Redesigning a minibinder for a viral methyltransferase

The target is a methyltransferase from a viral metagenome, possibly just one domain of it.

Target sequence: MKMEGQYTFNNWYIPQRMMDGINRYLDYGVIPGGFLQAVICNDLMEAACRADIENRNNLPAFVAFFYHHTPSGCWGSQEKMLAWHERGGLTCN

Starting binder sequence: MSIEELLELLEKAASEGKSEPAKVVVALLLAFYEIAKEKGNEKALKRISKIVESFTKNPSNFTEFWKAFNKLFKEMAEEEDDDDDDDDDE

Computed backbone of the complex, before any changes:
């Protein structure tokens, strides 16, 4: 069941406005904005610095989402992100 | 004192101190703790415990905590990419 409601992890959530960028990245490999790039590339200090207040307060939900619910090939380093982009995400385009 | 009790104390202290960086650090510690607990990742739980202890004793040293978080997150993502055989129990 694919993200029909808001993703939550404990008391943290991914703001729904962020889900379009996450889904475009997962499905098609479209490189997202700087905050999500930092999360994907395993640079949590940069993610915290780039986040607006709502994303910063909910950073744990983003971390948990990628860790638990996405293919390991799409996150963890810049190299993985670029490879995911090159393959065209889950659709392989 | 258990890791959960230490994390609750740290969260309270960060809130009382108005320290936005401390709030983020504590939130990430909680998240990594819950993830590692759900996965049964004893190595990660041990690293988290040491980070919590260190942060409790020196909550203003954010540079070292951010380095520790990036290393922890990377290792959990890559599982066993670290073979330096260094003392992981800092």
């Amino acid at each position: 069941m694919k993200m029909e409601g808001q993703y939550t992890f404990n008391n943290w959530y991914i703001p729904q406005r962020m889900m379009d960028g996450i889904n475009r990245y997962l499905d098609y490999g479209v490189i997202p904005g700087g905050f999500l790039q930092a999360v994907i590339c395993n640079d949590l200090m940069e993610a915290a610095c780039r986040a607006d207040i709502e994303n910063r307060n909910n950073l744990p939900a983003f971390v948990a989402f990628f860790y638990h619910h996405t293919p390991s090939g799409c996150w963890g380093s810049q190299e993985k992100m670029l490879a995911w982009h090159e393959r065209g995400g889950l659709t392989c385009n | 004192m258990s890791i959960e009790e230490l994390l609750e104390l740290l969260e309270k202290a960060a809130s009382e101190g108005k320290s936005e960086p401390a709030k983020v650090v504590v939130a990430l510690l909680l998240a990594f703790y819950e993830i590692a607990k759900e996965k049964g990742n004893e190595k990660a739980l041990k690293r988290i415990s040491k980070i919590v202890e260190s942060f409790t004793k020196n909550p203003s040293n954010f540079t070292e905590f951010w380095k520790a978080f990036n290393k922890l997150f990377k290792e959990m993502a890559e599982e066993e990419d670290d073979d330096d055989d260094d003392d992981d129990d800092e």

All structures and binding effects here are model predictions, and experiments might show something different.

We begin with Phe69→Leu in the binder's fourth helix, where the phenylalanine only grazes the target's Leu44. Does this replacement favour binding or disfavour it? The prediction favours it, and this design becomes the baseline, the best so far, on which the next round builds. Leucine grazes Leu44 too, and the binder's Ala27 loses its contact with the target's Pro60, so the contacts do not explain the gain.

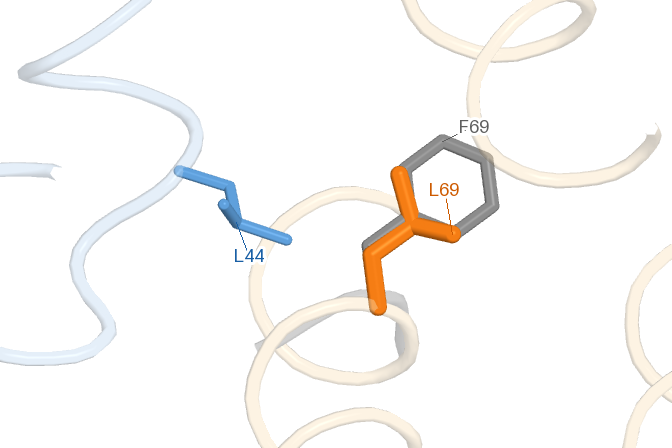
Phe69→Leu beside the target's Leu44, with the old side chain gray, the new one orange and target residues blue. The close-ups each come from a single predicted structure, whose polar contacts are dashed; some don't hold up in repeat predictions, and the text doesn't count them.

Suppose Ile35→Trp + Ala77→Ile were present. Ile35, in the second helix, packs against the target's Phe9, Ala64, Tyr67 and His68, while Ala77, in the fourth, rests on the target's Trp75. Would we have a poorer binder? Yes, a far poorer one by prediction, and the baseline stays. No reliable bound structure emerges. Tryptophan may be too bulky for a site that isoleucine already fills, but either replacement could be responsible.

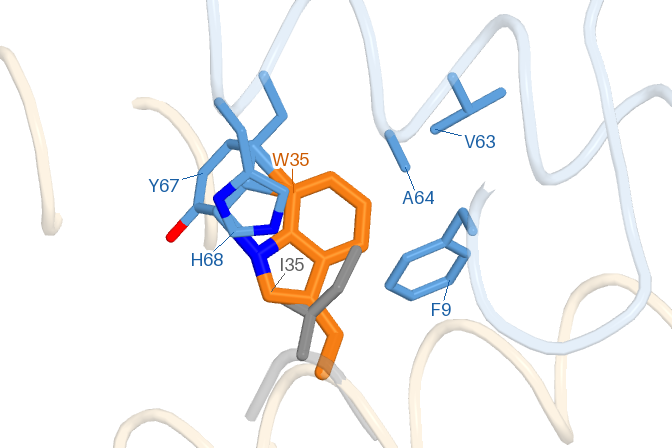
Ile35→Trp with the target's Phe9, Val63, Ala64, Tyr67 and His68.

Phe73 lies against the target's Asn42, Leu44, Val63 and Trp75, and Asp81, further along the fourth helix, skims the target's Ser72. Will the target be bound less tightly after Phe73→Tyr + Asp81→Glu? No, about equally tightly in the model, so neither is kept. Tyrosine preserves the packing and adds a hydrogen bond to the backbone of the target's Val39, while glutamate forms a salt bridge with the target's Lys80. Such polar contacts may only repay the cost of displacing water.

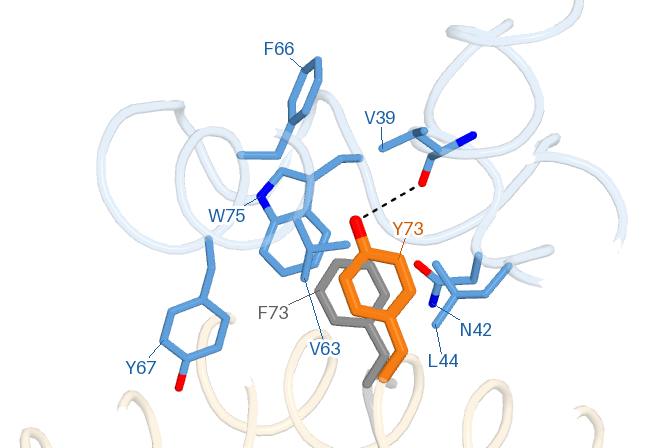
Phe73→Tyr with the target's Val39, Asn42, Leu44, Val63 and Trp75.

How would you characterise the outcome of Trp66→Phe + Ala77→Arg? In the fourth helix, Trp66 covers the target's Leu44, Met45 and Ala48, and Ala77 meets the target's Trp75. Predicted binding improves, and both enter the baseline. Phenylalanine covers the same hydrophobic patch, though the binder's Phe73 loses touch with Leu44. Arginine packs on Trp75 and the target's Lys80, despite the latter's like charge. Its long chain may suit the indole face, but we cannot divide the credit.

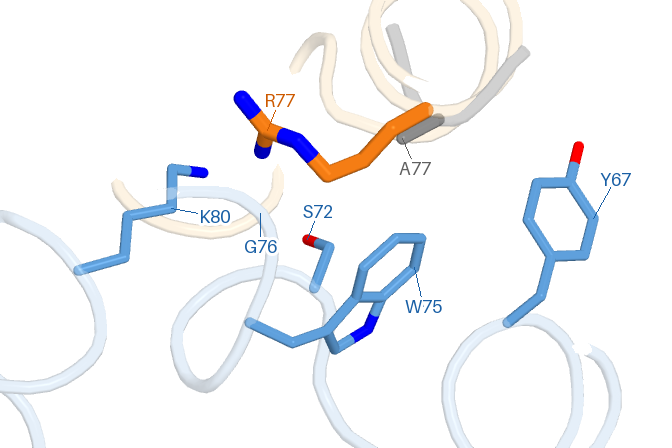
Ala77→Arg with the target's Tyr67, Ser72, Trp75 and Lys80.

Next comes Lys23→Tyr + Leu28→Met + Arg77→Trp. In the second helix, Lys23 brushes the target's Asn57 and Leu28 nestles against its Leu44, Leu59 and Pro60; Arg77 lies on the target's Trp75 and Lys80. Does this make a better binder? No, a much worse one in the prediction, and it is discarded. The model cannot place the binder with confidence. Disturbing Leu28's hydrophobic fit or putting a rigid ring at 77 could each be costly.

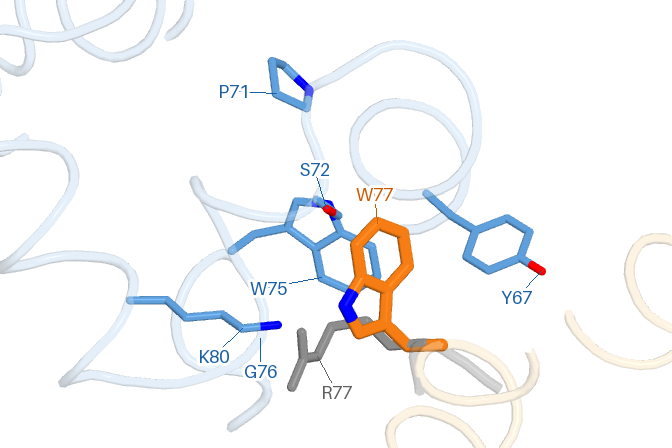
Arg77→Trp with the target's Tyr67, Ser72, Trp75 and Lys80.

Is it true that Ala27→Asp + Glu42→Lys would leave binding unaffected? Ala27, in the second helix, touches the target's Pro60, and Glu42, in the third, has no lasting target contact. Yes, predicted binding is essentially unaffected, and the baseline stands. Aspartate leans on the target's Trp12 instead, and lysine finds no partner. Hydrogen bonds from the binder's Glu38 and Asp81 to the target's His68 and Ser72, respectively, disappear, which suggests that they contribute little.

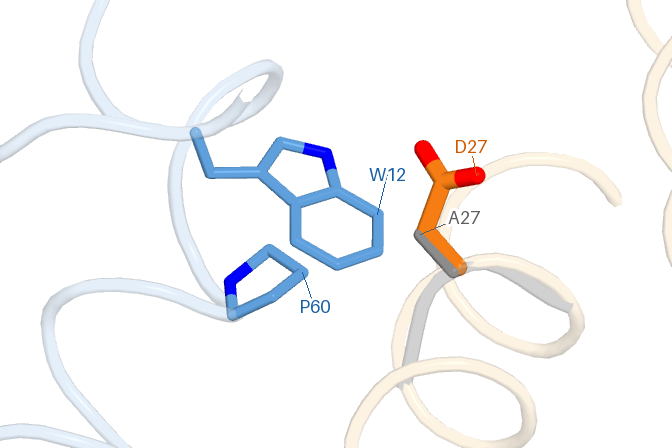
Ala27→Asp with the target's Trp12 and Pro60.

Asp85, in the acidic end of the fourth helix, makes no regular contact with the target. Does Asp85→Glu favour binding or disfavour it? Neither, the model suggests, and it is not adopted. Glutamate carries the same charge and also stays clear of the target. The hydrogen bond from the binder's Asp81 to the target's Ser72 goes again, at no evident cost.

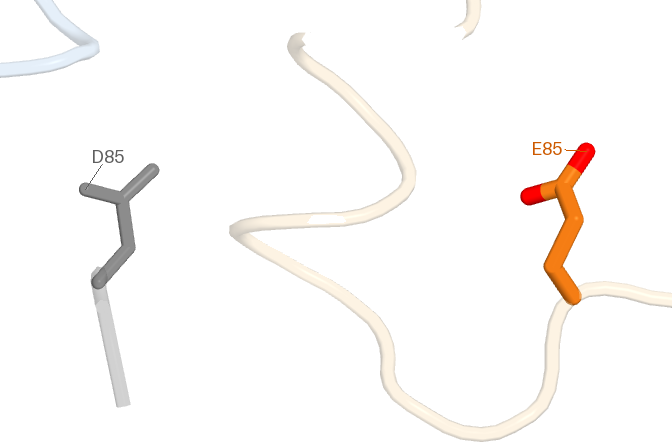
Asp85→Glu, with the old binder laid onto the new pose and no target residue near enough to draw.

Suppose Phe62→Val were made, at another fourth-helix position without a steady partner on the target. Would the binder become poorer? No, it is predicted to be about as good as before, and we keep the baseline. Valine does not engage the target either, so the ring seems dispensable for the interface.

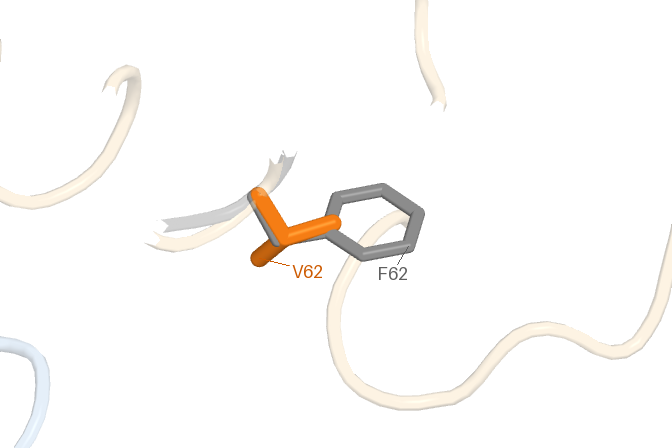
Phe62→Val, with no target residue close enough to show.

Will the target be held less tightly after Pro21→Met + Leu at 76 and Glu at 85, written in full as Pro21→Met + Met76→Leu + Asp85→Glu? Pro21, early in the second helix, and Asp85 lack stable target contacts, while Met76, in the fourth, has a backbone hydrogen bond with the target's Tyr67. No, more tightly, the model says, and all three join the baseline. Met21 reaches the target's Ala48 and Cys49, Leu76 only skims Tyr67, Glu85 remains free, and the binder's Ile35 loses the target's Ala64. Since Asp85→Glu alone made no difference, the gain probably lies with the others. Methionine's new hydrophobic contact is a plausible cause, though untested on its own.

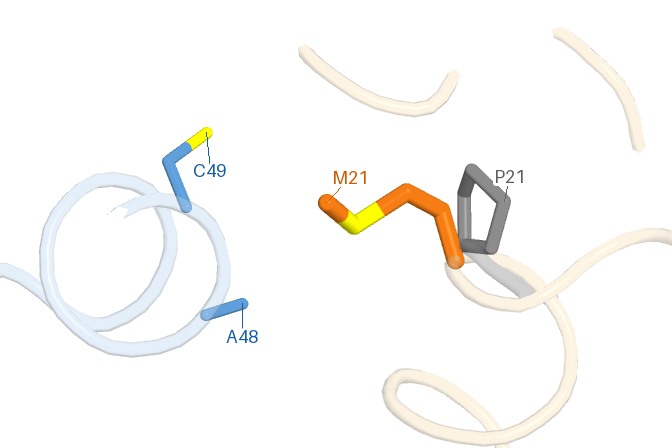
Pro21→Met with the target's Ala48 and Cys49.

Now take Glu20→Gln + Phe32→His + Phe73→Leu. In the second helix, Glu20 forms a salt bridge with the target's Arg56, and Phe32 packs on its Leu44 and Val63. Phe73 contacts the target's Asn42, Val63, Tyr67 and Trp75. How would you describe the result? Predicted binding is severely impaired, with no dependable complex, and the baseline is unchanged. Polar histidine may sit badly against leucine and valine, but a charge and another ring are removed at the same time.

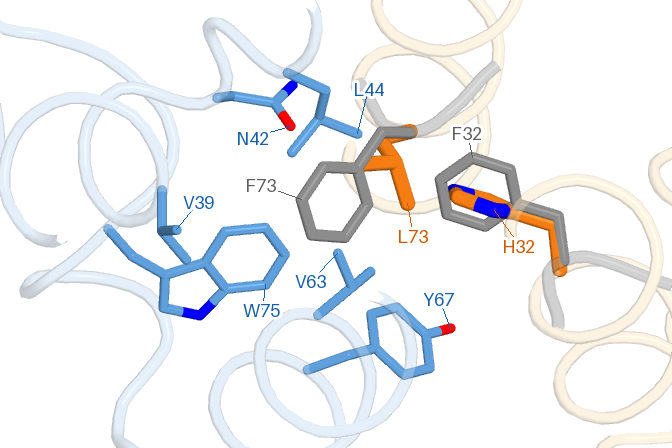
Phe73→Leu and Phe32→His with the target's Asn42, Leu44, Val63, Tyr67 and Trp75.

Does Ala31→Val + Ile35→Val + Asn70→Leu make a better binder? Ala31, in the second helix, sits on the target's Pro60, and Ile35 on its Tyr67 and His68. Asn70, in the fourth, hydrogen-bonds with the target's Asn42 and the backbone of its Leu44. No, the prediction is far worse, and all three are dropped. There is no trustworthy structure to inspect. Valine might crowd position 31 or underfill 35, and leucine's side chain cannot hydrogen-bond as asparagine's does.

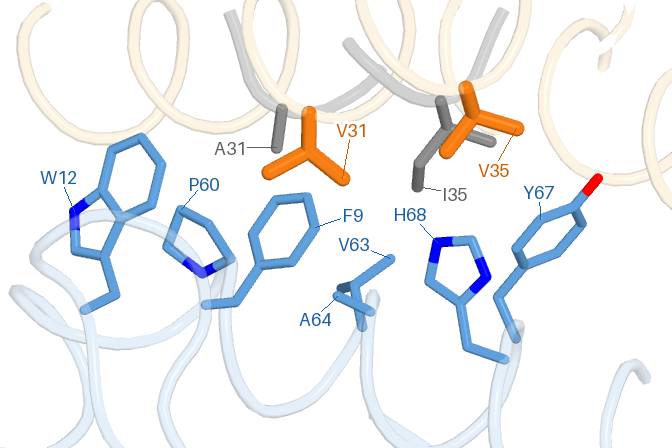
Ala31→Val and Ile35→Val with the target's Phe9, Trp12, Pro60, Tyr67 and His68.

Leu76 lightly touches the target's Tyr67. Arg77 packs on the target's Ser72 and Trp75 and hydrogen-bonds to the Ser72 backbone, close to the target's positive Lys80. Is it true that Leu76→Met + Arg77→Phe would leave binding unaffected? No, predicted binding drops, and the baseline holds. Methionine touches Tyr67 just as lightly. Phenylalanine packs on Ser72, Trp75 and Lys80 but loses the hydrogen bond, which may matter more than relieving the repulsion, although the replacement at 76 could contribute.

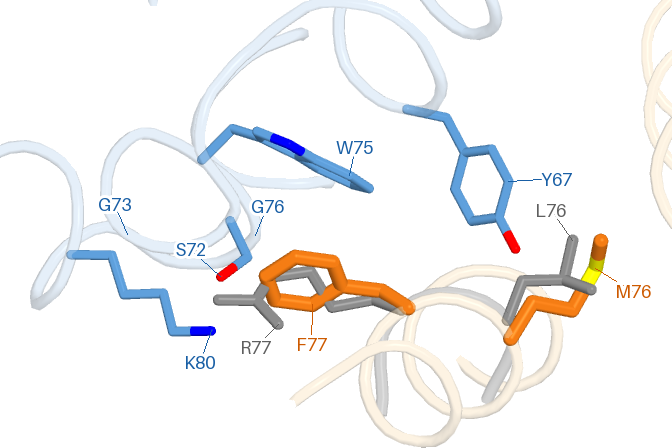
Arg77→Phe and Leu76→Met with the target's Tyr67, Ser72, Trp75 and Lys80.

Glu20 both packs against the target's Arg56 and pairs with its charge. Does Glu20→Val favour binding or disfavour it? Apparently neither, by prediction, so glutamate stays. Valine keeps the packing without the salt bridge. Elsewhere, the binder's Glu80 gains a hydrogen bond to the target's Tyr67, and the binder's Leu30 leaves the target's Trp12. The salt bridge looks optional, so its loss alone probably does not explain the earlier setback involving Glu20→Gln.

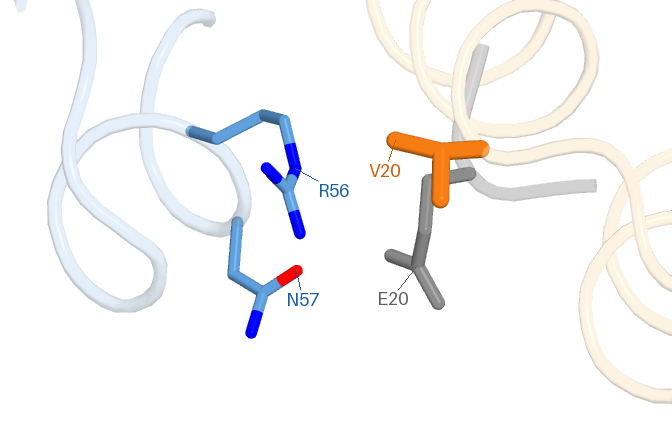
Glu20→Val with the target's Arg56 and Asn57.

Suppose the second helix carried Lys23→Asn + Ala27→Tyr + Leu28→Tyr + Leu30→Ile. Lys23 has no firm partner here, Ala27 meets the target's Trp12 and Pro60, Leu28 its Leu44, Leu59 and Pro60, and Leu30 its Trp12. Would the binder be poorer? Yes, poorer in the model, and we return to the baseline. Positions 23, 27 and 30 keep their contact patterns. Tyr28 gains a hydrogen bond to the Leu44 backbone but loses Pro60. The binder's Val24 picks up Leu59, while its Asn70 loses the backbone hydrogen bond with the target's Asn42. Two added rings may shift the helix unfavourably.

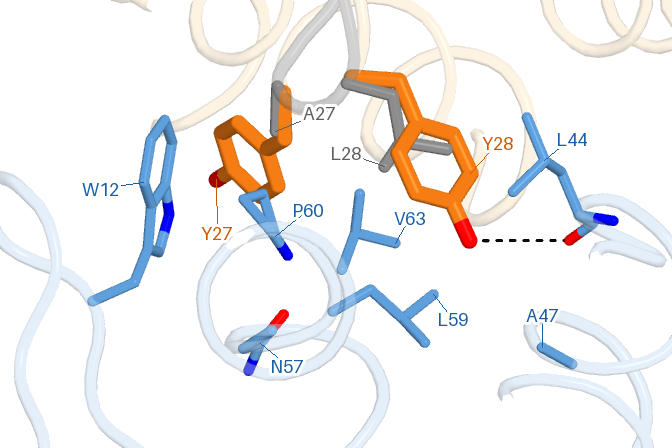
Leu28→Tyr and Ala27→Tyr with the target's Trp12, Leu44, Leu59 and Pro60.

Neither Asn41, in a binder loop, nor Glu80, in the fourth helix, consistently touches the target. Will binding be less tight after Asn41→Tyr + Glu80→Lys? No, it is expected to be tighter, and both pass into the baseline. The binder's Tyr41 grazes the target's Tyr67, and its new Lys80 packs on that ring. The binder's Leu76 now also packs and hydrogen-bonds there, while its Lys39 lets go. Better enclosure of Tyr67 may explain the gain, as lysine's long chain and positive tip suit an aromatic face.

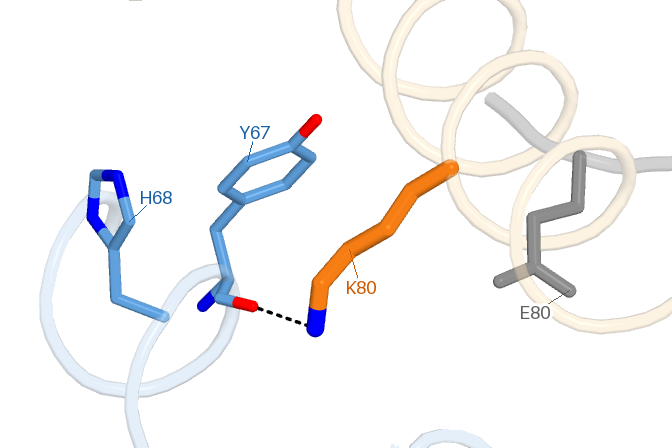
Glu80→Lys with the target's Tyr67 and His68, the old binder laid onto the new pose.

What outcome would you assign to Lys18→Gly + Ala31→Gly + Phe32→Leu + Phe73→Val? Lys18, in a loop, has no steady target contact. Ala31 rests on the target's Pro60, Phe32 on its Leu44 and Val63, and Phe73 on its Asn42, Leu44, Val63, Tyr67 and Trp75. Predicted binding improves, giving a new baseline. Gly18 stays free, Gly31 brushes the target's Phe9, Trp12 and Pro60, Leu32 just reaches Val63, and Val73 retains Asn42 and Trp75. Meanwhile, the binder's Ile35 regains the target's Phe9 and Ala64, and Arg77 hydrogen-bonds to the backbone of the target's Ser72. Smaller side chains may let the helices settle together against the target. This need not hold for each replacement alone, since Phe73→Leu belonged to a design that fared very badly.

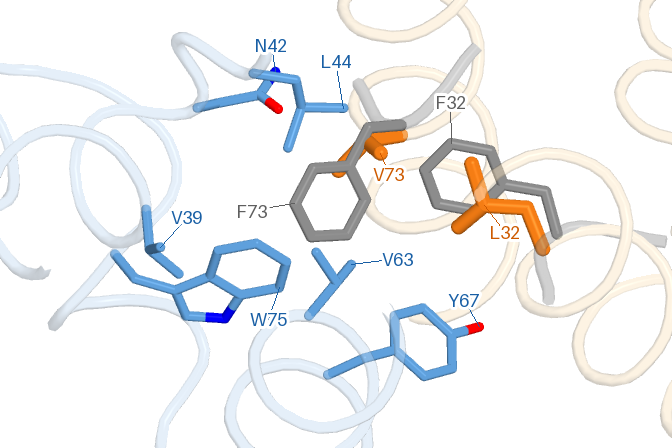
Phe73→Val and Phe32→Leu with the target's Asn42, Leu44, Val63, Tyr67 and Trp75.

That design is the best overall, with a confidently modelled interface and far better predicted binding than the start.

Final binder sequence: MSIEELLELLEKAASEGGSEMAKVVVALLLGLYEIAKEKGYEKALKRISKIVESFTKNPSNFTEFFKALNKLVKELREEKDDDDEDDDDE

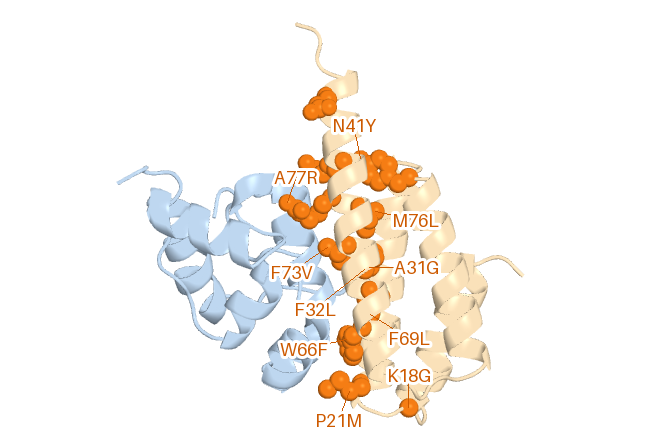
The whole final complex, with the target pale blue, the binder pale orange and side chains that differ from the start as orange spheres.

What, then, does this target want? Along the binder's second helix, the predictions favour moderately sized hydrophobic side chains: methionine at 21 for the target's Ala48 and Cys49, leucine at 28 for its Leu44, Leu59 and Pro60, and isoleucine at 35 for its Phe9, Ala64, Tyr67 and His68. The binder's Ala27 and Leu30 cover the target's Trp12, and Glu20 and Val24 meet its Arg56, where the salt bridge appears dispensable.

Along the fourth helix, they favour phenylalanine at 66 over the target's Leu44, Met45 and Ala48, asparagine at 70 to hydrogen-bond with its Asn42 and Leu44, and arginine at 77 to lie on its Trp75 and bond to the nearby backbone. Leucine at 76 and lysine at 80 pack on the target's Tyr67. Leucine is preferred to phenylalanine at 69, and Gly31, Leu32 and Val73 do well in combination.

The predictions argue against large rings at binder positions 27, 28, 35 and 77, valine at 31 or 35, a polar residue at 32 and the loss of Asn70. Each was tried only alongside other replacements, so these are cautions rather than rules.